A phenylalanine at the end of a helix, with a glutamine and a tyrosine beside it, was the landmark of this site on the sulfurtransferase from Methylomonas sp. LL1. The binder was a 73-residue minibinder with two helices and a histidine-rich N-terminal tail. All structures and binding outcomes here were computed, and none was measured.

Target: MLMVDGVVLETSADGFLRDARQWDQKVAEELARSCGIELCPAHWEILLFIRDYYFQFQHLPNARMFASAIRKKLGEDKAGSRYLQKLFPDGPLKYACKLAGLPKPPTCL

Starting binder: HHHHHHHHHHGGGGEEDIEEVIFWLNLMKDIYEAVKNDPDMPEHDKRYFKRYYERFKKRKEKKLKKLLKKKKQ

Predicted complex (target, then binder):
Amino acid sequence: MLMVDGVVLETSADGFLRDARQWDQKVAEELARSCGIELCPAHWEILLFIRDYYFQFQHLPNARMFASAIRKKLGEDKAGSRYLQKLFPDGPLKYACKLAGLPKPPTCL
Amino acid sequence: HHHHHHHHHHGGGGEEDIEEVIFWLNLMKDIYEAVKNDPDMPEHDKRYFKRYYERFKKRKEKKLKKLLKKKKQ
């Protein structure tokens, strides 16, 4: 369970938001805080983009597609694994989805 | 202090412009070509992805046609 402005939001045992439509800026900040991450503009542009991808395509990318989509939208320098891991440790796709209030992606795909 | 654009994804169904629609069409076309050529992806998964891609493309091409009509050209 996640509490934001007195509203209880359901999460999975791993902390993934159950209903992506309940997501907003305050929810994202609380999800990030629960992971020890302070959201900066670099996080926000990626979170907003992966949400766009999900709702546009109605499907999550795998890790390779995620990096490729970031490269096309945000540029080569932001698609590198070192850059993404600095923003989202231990699995950039997984943590980007978690903080973006999206479903948990399949493991390495 | 973080500067992110407001929710350009939103439940209110905000209107995409022509440039945005073309971006998504091109992005997903490139991803689909990579899927078709991925030797490590099982054929069943490729067919599953193809269904999503074709539905997406149909939606976006319809939207693009509608937006072009609004430009009265």

The binder's first helix lay along target Tyr53, Ala69 and Lys72, while its second covered Phe57, that landmark phenylalanine. Each mutant was built on and compared with the reference, meaning the best design so far, initially the starting binder.

## Mutant 1

R55A, F56M and K60F together were predicted to bind far worse. In the binder's second helix, Phe56 had rested against target Gln56 and Phe57, and Lys60 had hydrogen-bonded to Gln56; Arg55 had no lasting contact. No reliable pose emerged, possibly because a packing ring and a hydrogen-bond donor went at once.

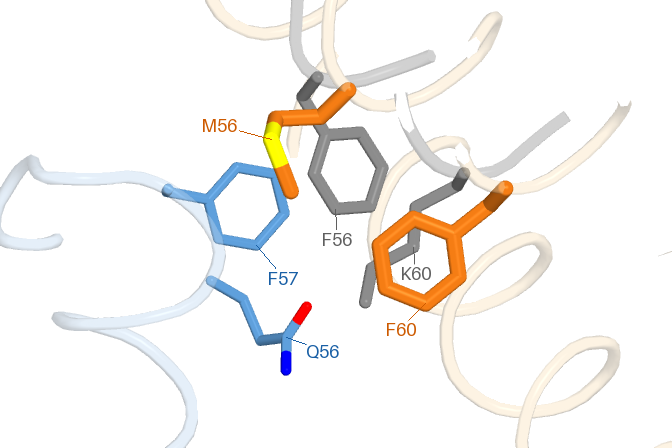
F56M and K60F near target Gln56 and Phe57, with old side chains gray, new ones orange and target residues blue. These views use one predicted model apiece and draw its polar contacts as dashes; the text goes by what most predictions agree on, which may be fewer bonds.

## Mutant 2

H5L, H7L and D30F were computed to be strongly unfavorable, leaving no dependable pose. The tail histidines had made little or no contact, but binder Asp30, in the first helix, had formed a salt bridge with target Lys72. Phenylalanine cannot pair with that charge, which may have mattered.

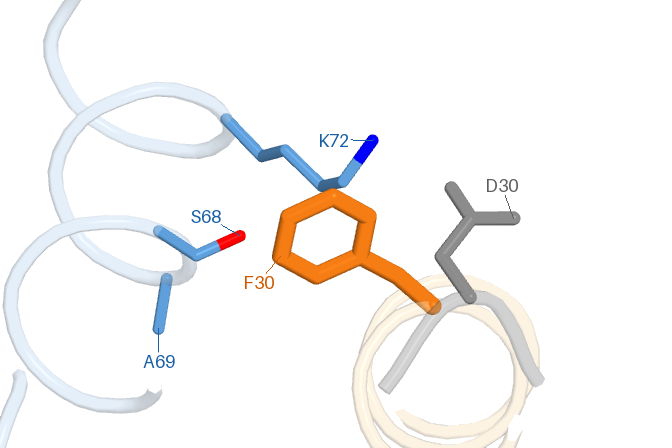
D30F laid onto the earlier pose, near target Ser68, Ala69 and Lys72.

## Mutant 3

With H4W, W24M and Y52N, predicted binding was far worse and the binder's placement uncertain. Binder Trp24 had spread its broad ring over target Phe49, Asp52, Tyr53 and Gln56. Binder His4 had touched target Gln25 and Trp44, and binder Tyr52 had met Phe57 and His59. Blame could not be apportioned.

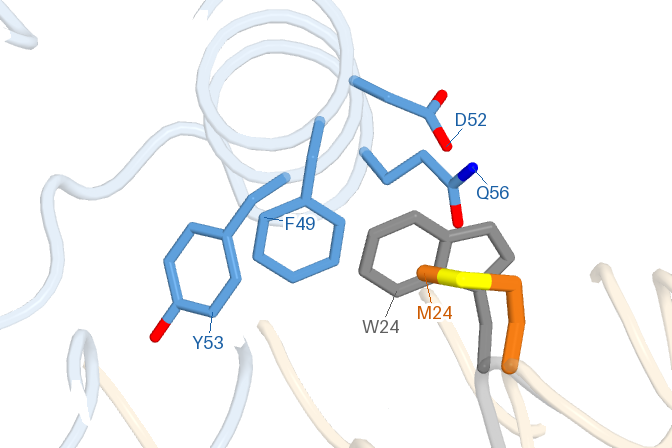
W24M beside target Phe49, Asp52, Tyr53 and Gln56.

## Mutant 4

H4V with Y53W was predicted to bind worse. Binder position 4 traded target Gln25 and Trp44 for Leu48. In the second helix, tryptophan only grazed target Phe57, as tyrosine had, so the extra bulk bought no evident packing.

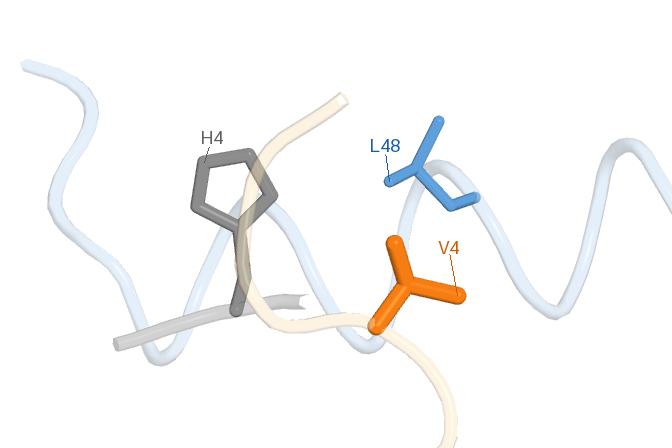
H4V near target Leu48, with the old binder laid onto the new pose.

## Mutant 5

E16Y plus W24R was computed to be highly unfavorable, and no trustworthy pose formed. Binder Glu16, in a loop, had hydrogen-bonded to target Gln56. Arginine at 24 put a flexible, charged chain where a ring had covered a partly aromatic patch, probably a poor exchange.

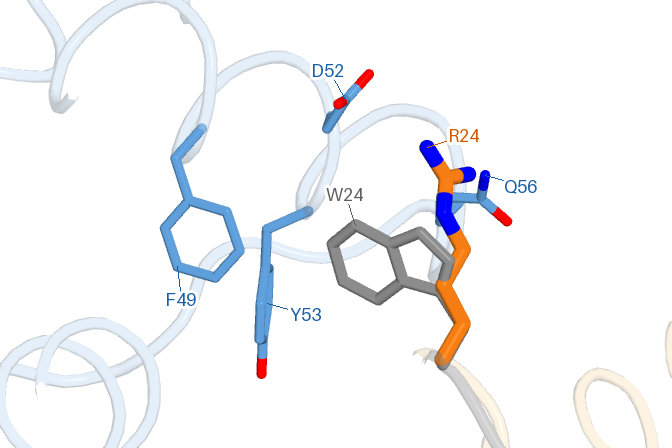
W24R laid onto the earlier pose, near target Phe49, Asp52, Tyr53 and Gln56.

## Mutant 6

The pair E16S and Y52W was predicted to bind far worse, again without a convincing pose. Serine may have been too short to reach target Gln56, or tryptophan too bulky beside target Phe57 and His59.

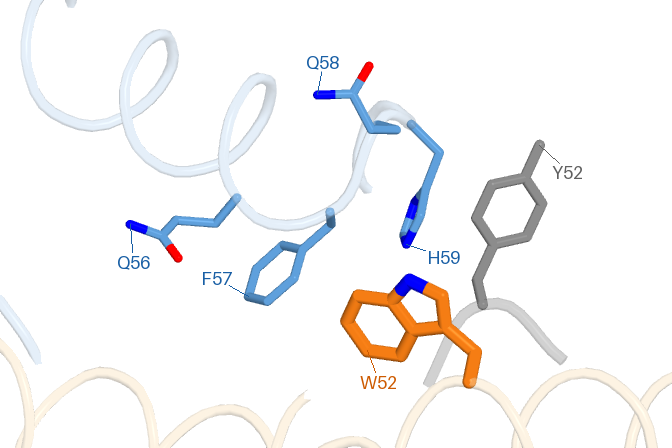
Y52W beside target Gln56, Phe57, Gln58 and His59.

## Mutant 7

H2F, H3F and H4F were computed to be unfavorable. In the binder's tail, position 2 lost target Pro41, Phe3 reached Leu48, and Phe4 lay against Trp23, Asp24, Trp44 and Leu48. Binder Val35 also gained target Met65. This added packing did not explain the decline.

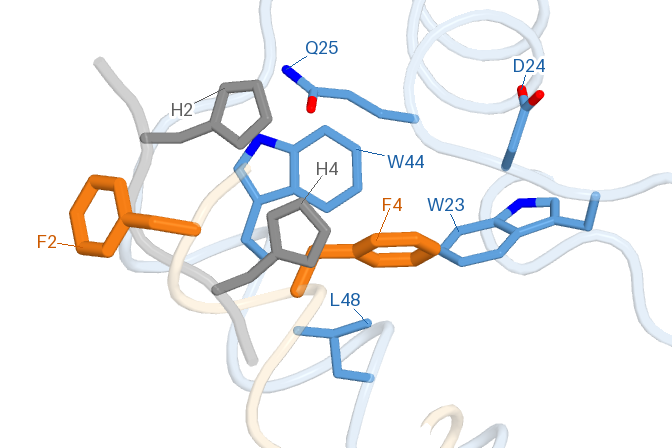
H4F and H2F near target Trp23, Asp24, Gln25, Trp44 and Leu48, with the old binder laid onto the new pose.

## Mutant 8

E16Q, F23L and K60R were predicted to bind much worse, with no credible pose. Binder Glu16 and Lys60 had both hydrogen-bonded to target Gln56, and binder Phe23 had leaned on Lys73. Each swap looked conservative, but together they may have upset the geometry.

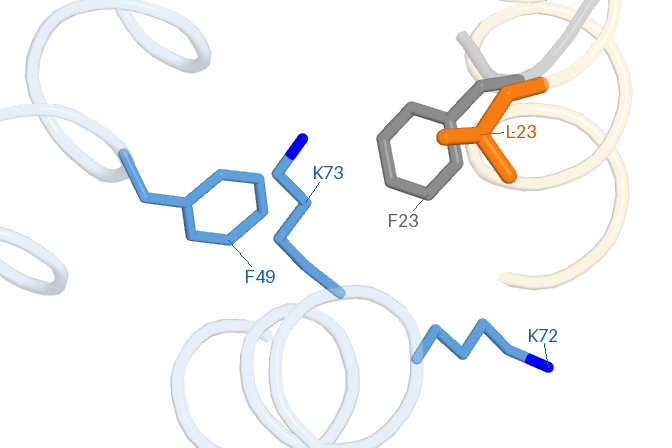
F23L laid onto the earlier pose, near target Phe49, Lys72 and Lys73.

## Mutant 9

A34D with Y52N was predicted to bind better and became the reference. Binder Ala34, in the first helix, had made no stable contact. Aspartate there hydrogen-bonded to target Ser68 and formed salt bridges with Arg71 and Lys72, a natural match for that basic patch.

Binder Asn52 still sat against target Phe57 and His59 and added a hydrogen bond to His59. The pose shifted, and binder Glu20 reached target Gln56. Neither mutation was isolated, but Y52N, also present in mutant 3, was evidently tolerable here.

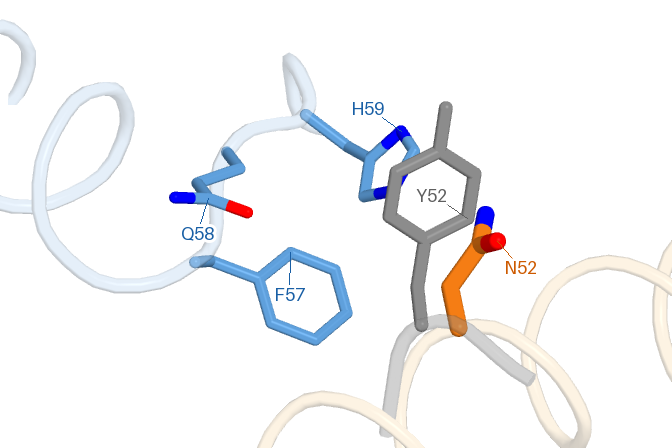
Y52N beside target Phe57, Gln58 and His59.

## Mutant 10

W24Y and M28Y were computed to be unfavorable. The pose moved, and binder position 24 left its aromatic patch for target Lys73. Binder Tyr28 kept methionine's partners, target Tyr53 and Phe57, and added hydrogen bonds to Asp52 and the Tyr53 backbone. These apparently did not repay the displacement, which also broke binder Glu20's bond to target Gln56.

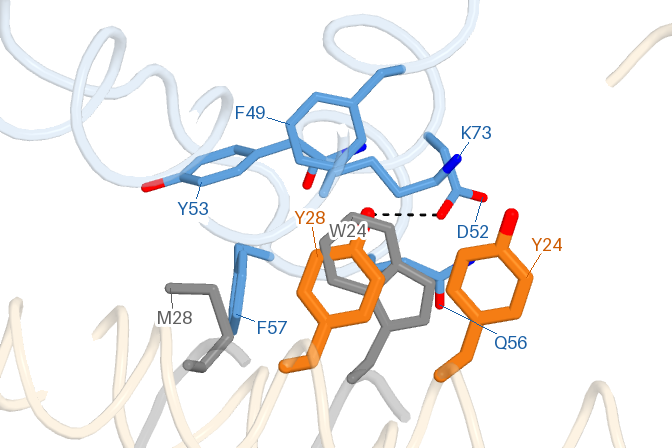
M28Y and W24Y among target Phe49, Asp52, Tyr53, Gln56, Phe57 and Lys73.

## Mutant 11

Predicted binding was far worse for D34Q, V35M and R59H. Neutral binder Gln34 kept the hydrogen bond to target Ser68 but lost the salt bridges, and Met35 touched Met65 as valine had. At binder position 59, histidine lost arginine's bonds to target Gln58 and the Gln56 backbone. The pose shifted, plausibly because both helices lost polar anchors.

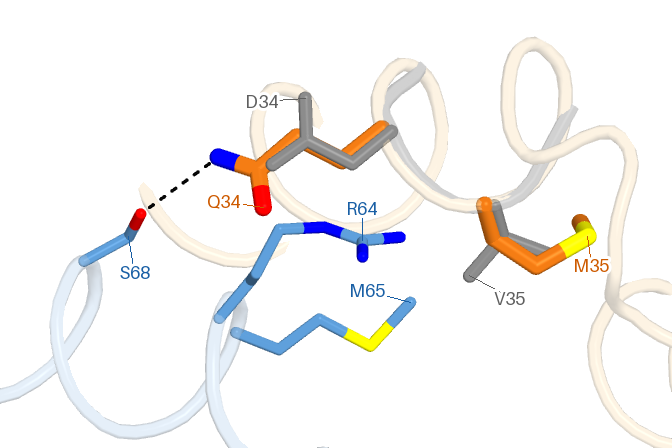
D34Q and V35M near target Arg64, Met65 and Ser68, with the old binder laid onto the new pose.

## Mutant 12

D34T with M41Y was also predicted to bind far worse. Binder Thr34 gave up target Ser68, Arg71 and Lys72 and merely brushed Met65, while Tyr41, in the binder's connecting loop, made only glancing contacts. The pose shifted, and binder Asn52 lost target His59. Again, the missing charge at 34 was a likely contributor.

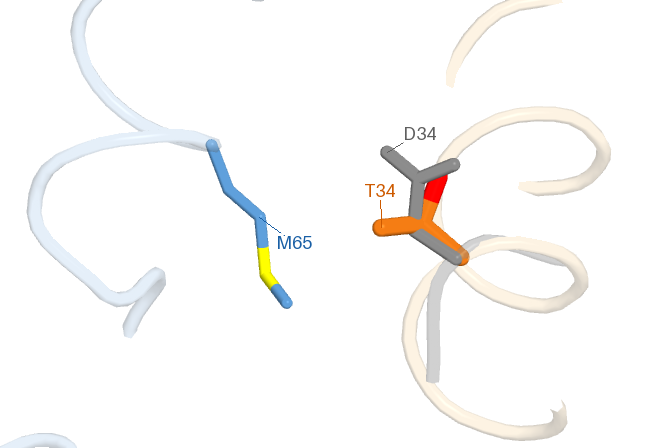
D34T near target Met65, with the old binder laid onto the new pose.

## Mutant 13

D40E and Y53S were computed to be strongly unfavorable. The longer Glu40 in the binder's loop gained a salt bridge to target Arg64. However, the pose shifted, binder Met28 lost target Tyr53, and binder Phe49 lost Phe57. Binder Tyr53 had hardly touched the target, so it may have been supporting the binder's own fold.

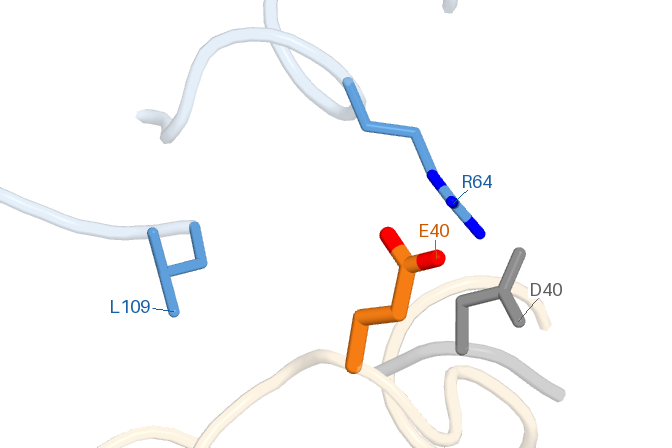
D40E near target Arg64 and Leu109.

## Mutant 14

H1L, L27F and K71Y were predicted to bind better, and all were carried into the new reference. Binder Leu27 had touched target Phe49 and Lys72; phenylalanine also reached Ala69 and Lys73, where a ring can lie against the lysines' hydrocarbon stems.

Binder positions 1 and 71 stayed off the target, making Phe27 a plausible but unproven cause. Elsewhere, binder Met41 gained target Arg64, while some contacts lapsed, including Asn52's hydrogen bond to target His59.

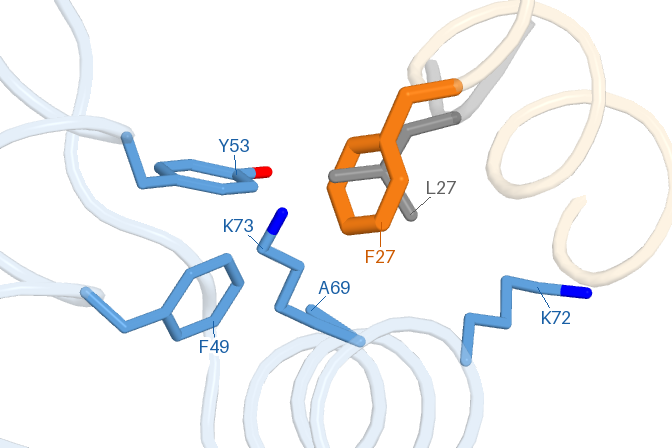
L27F among target Phe49, Tyr53, Ala69, Lys72 and Lys73.

## Mutant 15

F23V, M41T and N52H were computed to be unfavorable. Binder Val23 lost a faint contact with target Lys73, and the shorter Thr41 scarcely reached Arg64. Binder His52 retained target Phe57 and His59, so thinner packing at the edges may have been the cost.

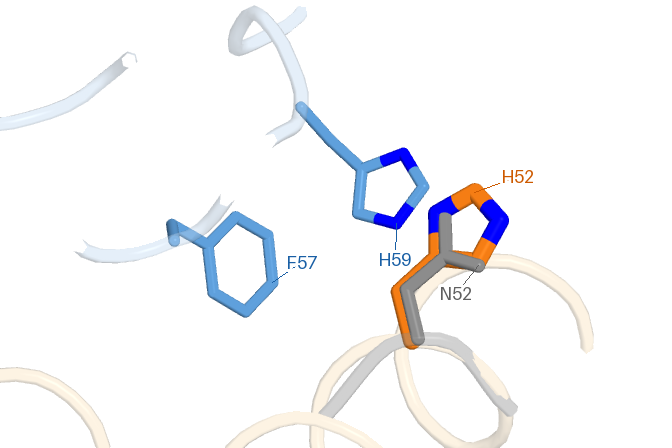
N52H beside target Phe57 and His59.

## Mutant 16

E16D, F23Y and F27L were predicted to bind about the same, so the reference stayed. Binder position 16 remained out of contact, and Tyr23 only skimmed target Lys73. Returning to leucine at 27 gave up target Ala69 and Lys73 at no net cost, which weakened the case for Phe27 as the sole source of the earlier gain.

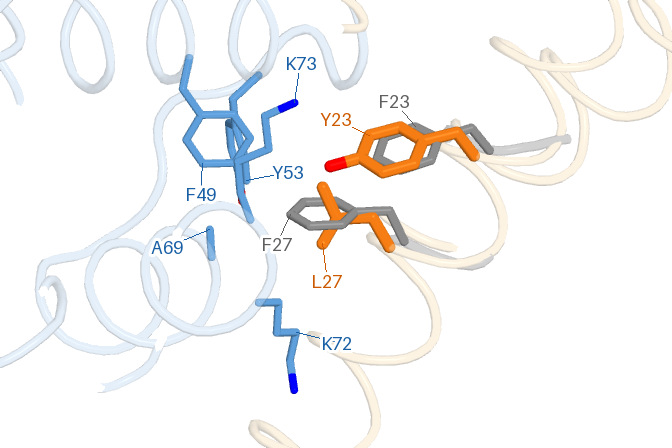
F27L and F23Y near target Phe49, Tyr53, Ala69, Lys72 and Lys73.

## Mutant 17

D38N with F49L was predicted to bind worse. Neutralizing Asp38 in the binder's loop removed its salt bridge with target Arg64. Binder Leu49 still touched target Phe57 and Met65, but Val35 lost Met65. Either the lost charge or the smaller side chain could have been responsible.

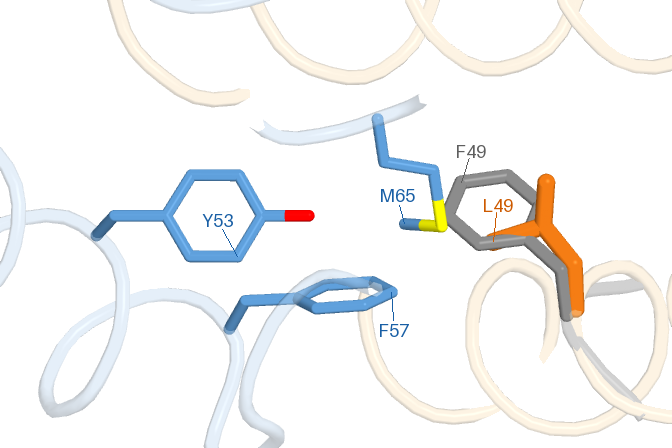
F49L near target Tyr53, Phe57 and Met65.

## Mutant 18

H2F and M28F were computed to be roughly neutral and were not kept. Binder position 2 stayed clear of the target, and Phe28 covered target Tyr53 and Phe57 as methionine had. Gains and losses elsewhere seemed to cancel.

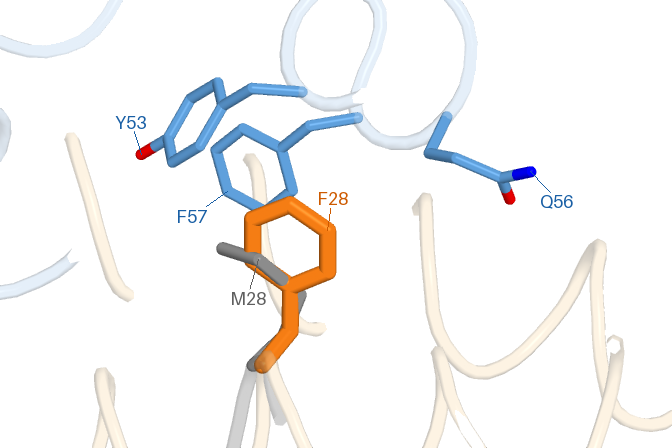
M28F beside target Tyr53, Gln56 and Phe57.

## Mutant 19

H2V, N52D and F56I were predicted to bind far worse, and no pose could be trusted. Binder His2 had been out of contact. Asp52 brought a charge to a position facing target Phe57 and His59, and Ile56 removed the ring lying on target Gln56 and Phe57. Either could have disrupted the second helix's fit.

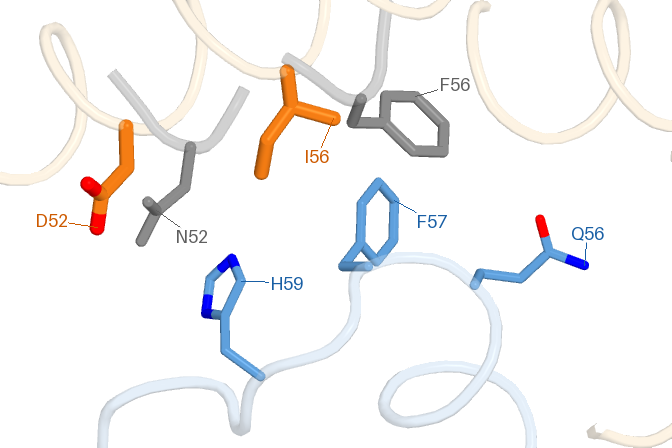
F56I and N52D near target Gln56, Phe57 and His59.

## The final design

Mutant 14 was the best overall, carrying H1L, L27F, A34D, Y52N and K71Y. It had a confidently modelled interface and was predicted to bind far better than the starting binder.

Final binder: LHHHHHHHHHGGGGEEDIEEVIFWLNFMKDIYEDVKNDPDMPEHDKRYFKRNYERFKKRKEKKLKKLLKKYKQ

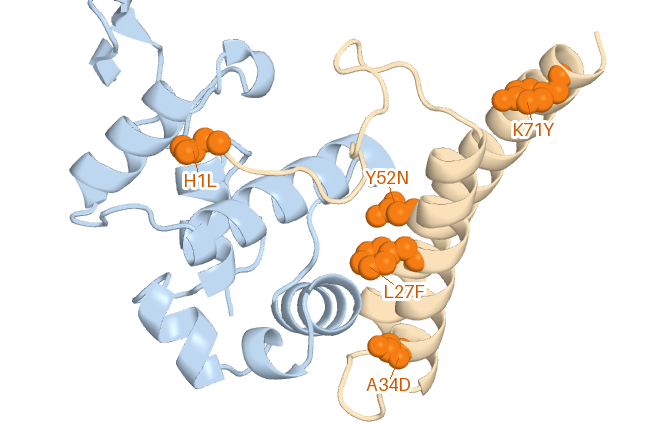
The final complex, with the target pale blue, the binder pale orange and side chains differing from the start as orange spheres.

## What this target wants

The predictions favored hydrophobic cover over target Tyr53, Phe57 and Met65, supplied by binder Trp24, Met28, Val35, Phe49 and Phe56. Every mutant replacing Trp24 or Phe56 was predicted to bind worse, though always with other mutations present. Binder position 27 accommodated leucine or phenylalanine, and 28 methionine or phenylalanine.

Around that core, they favored acidic binder residues at 30, 34 and 38, facing target Lys72, Arg71 and Arg64. Binder Glu20, Arg59 and Lys60 provided hydrogen bonds to target Gln56, and a small, neutral asparagine suited position 52 beside target His59.

On the same computed evidence, avoid neutralizing those acids, replacing binder Tyr53 or loading the tail with aromatics. Be wary, too, of a new contact that comes at the price of core packing.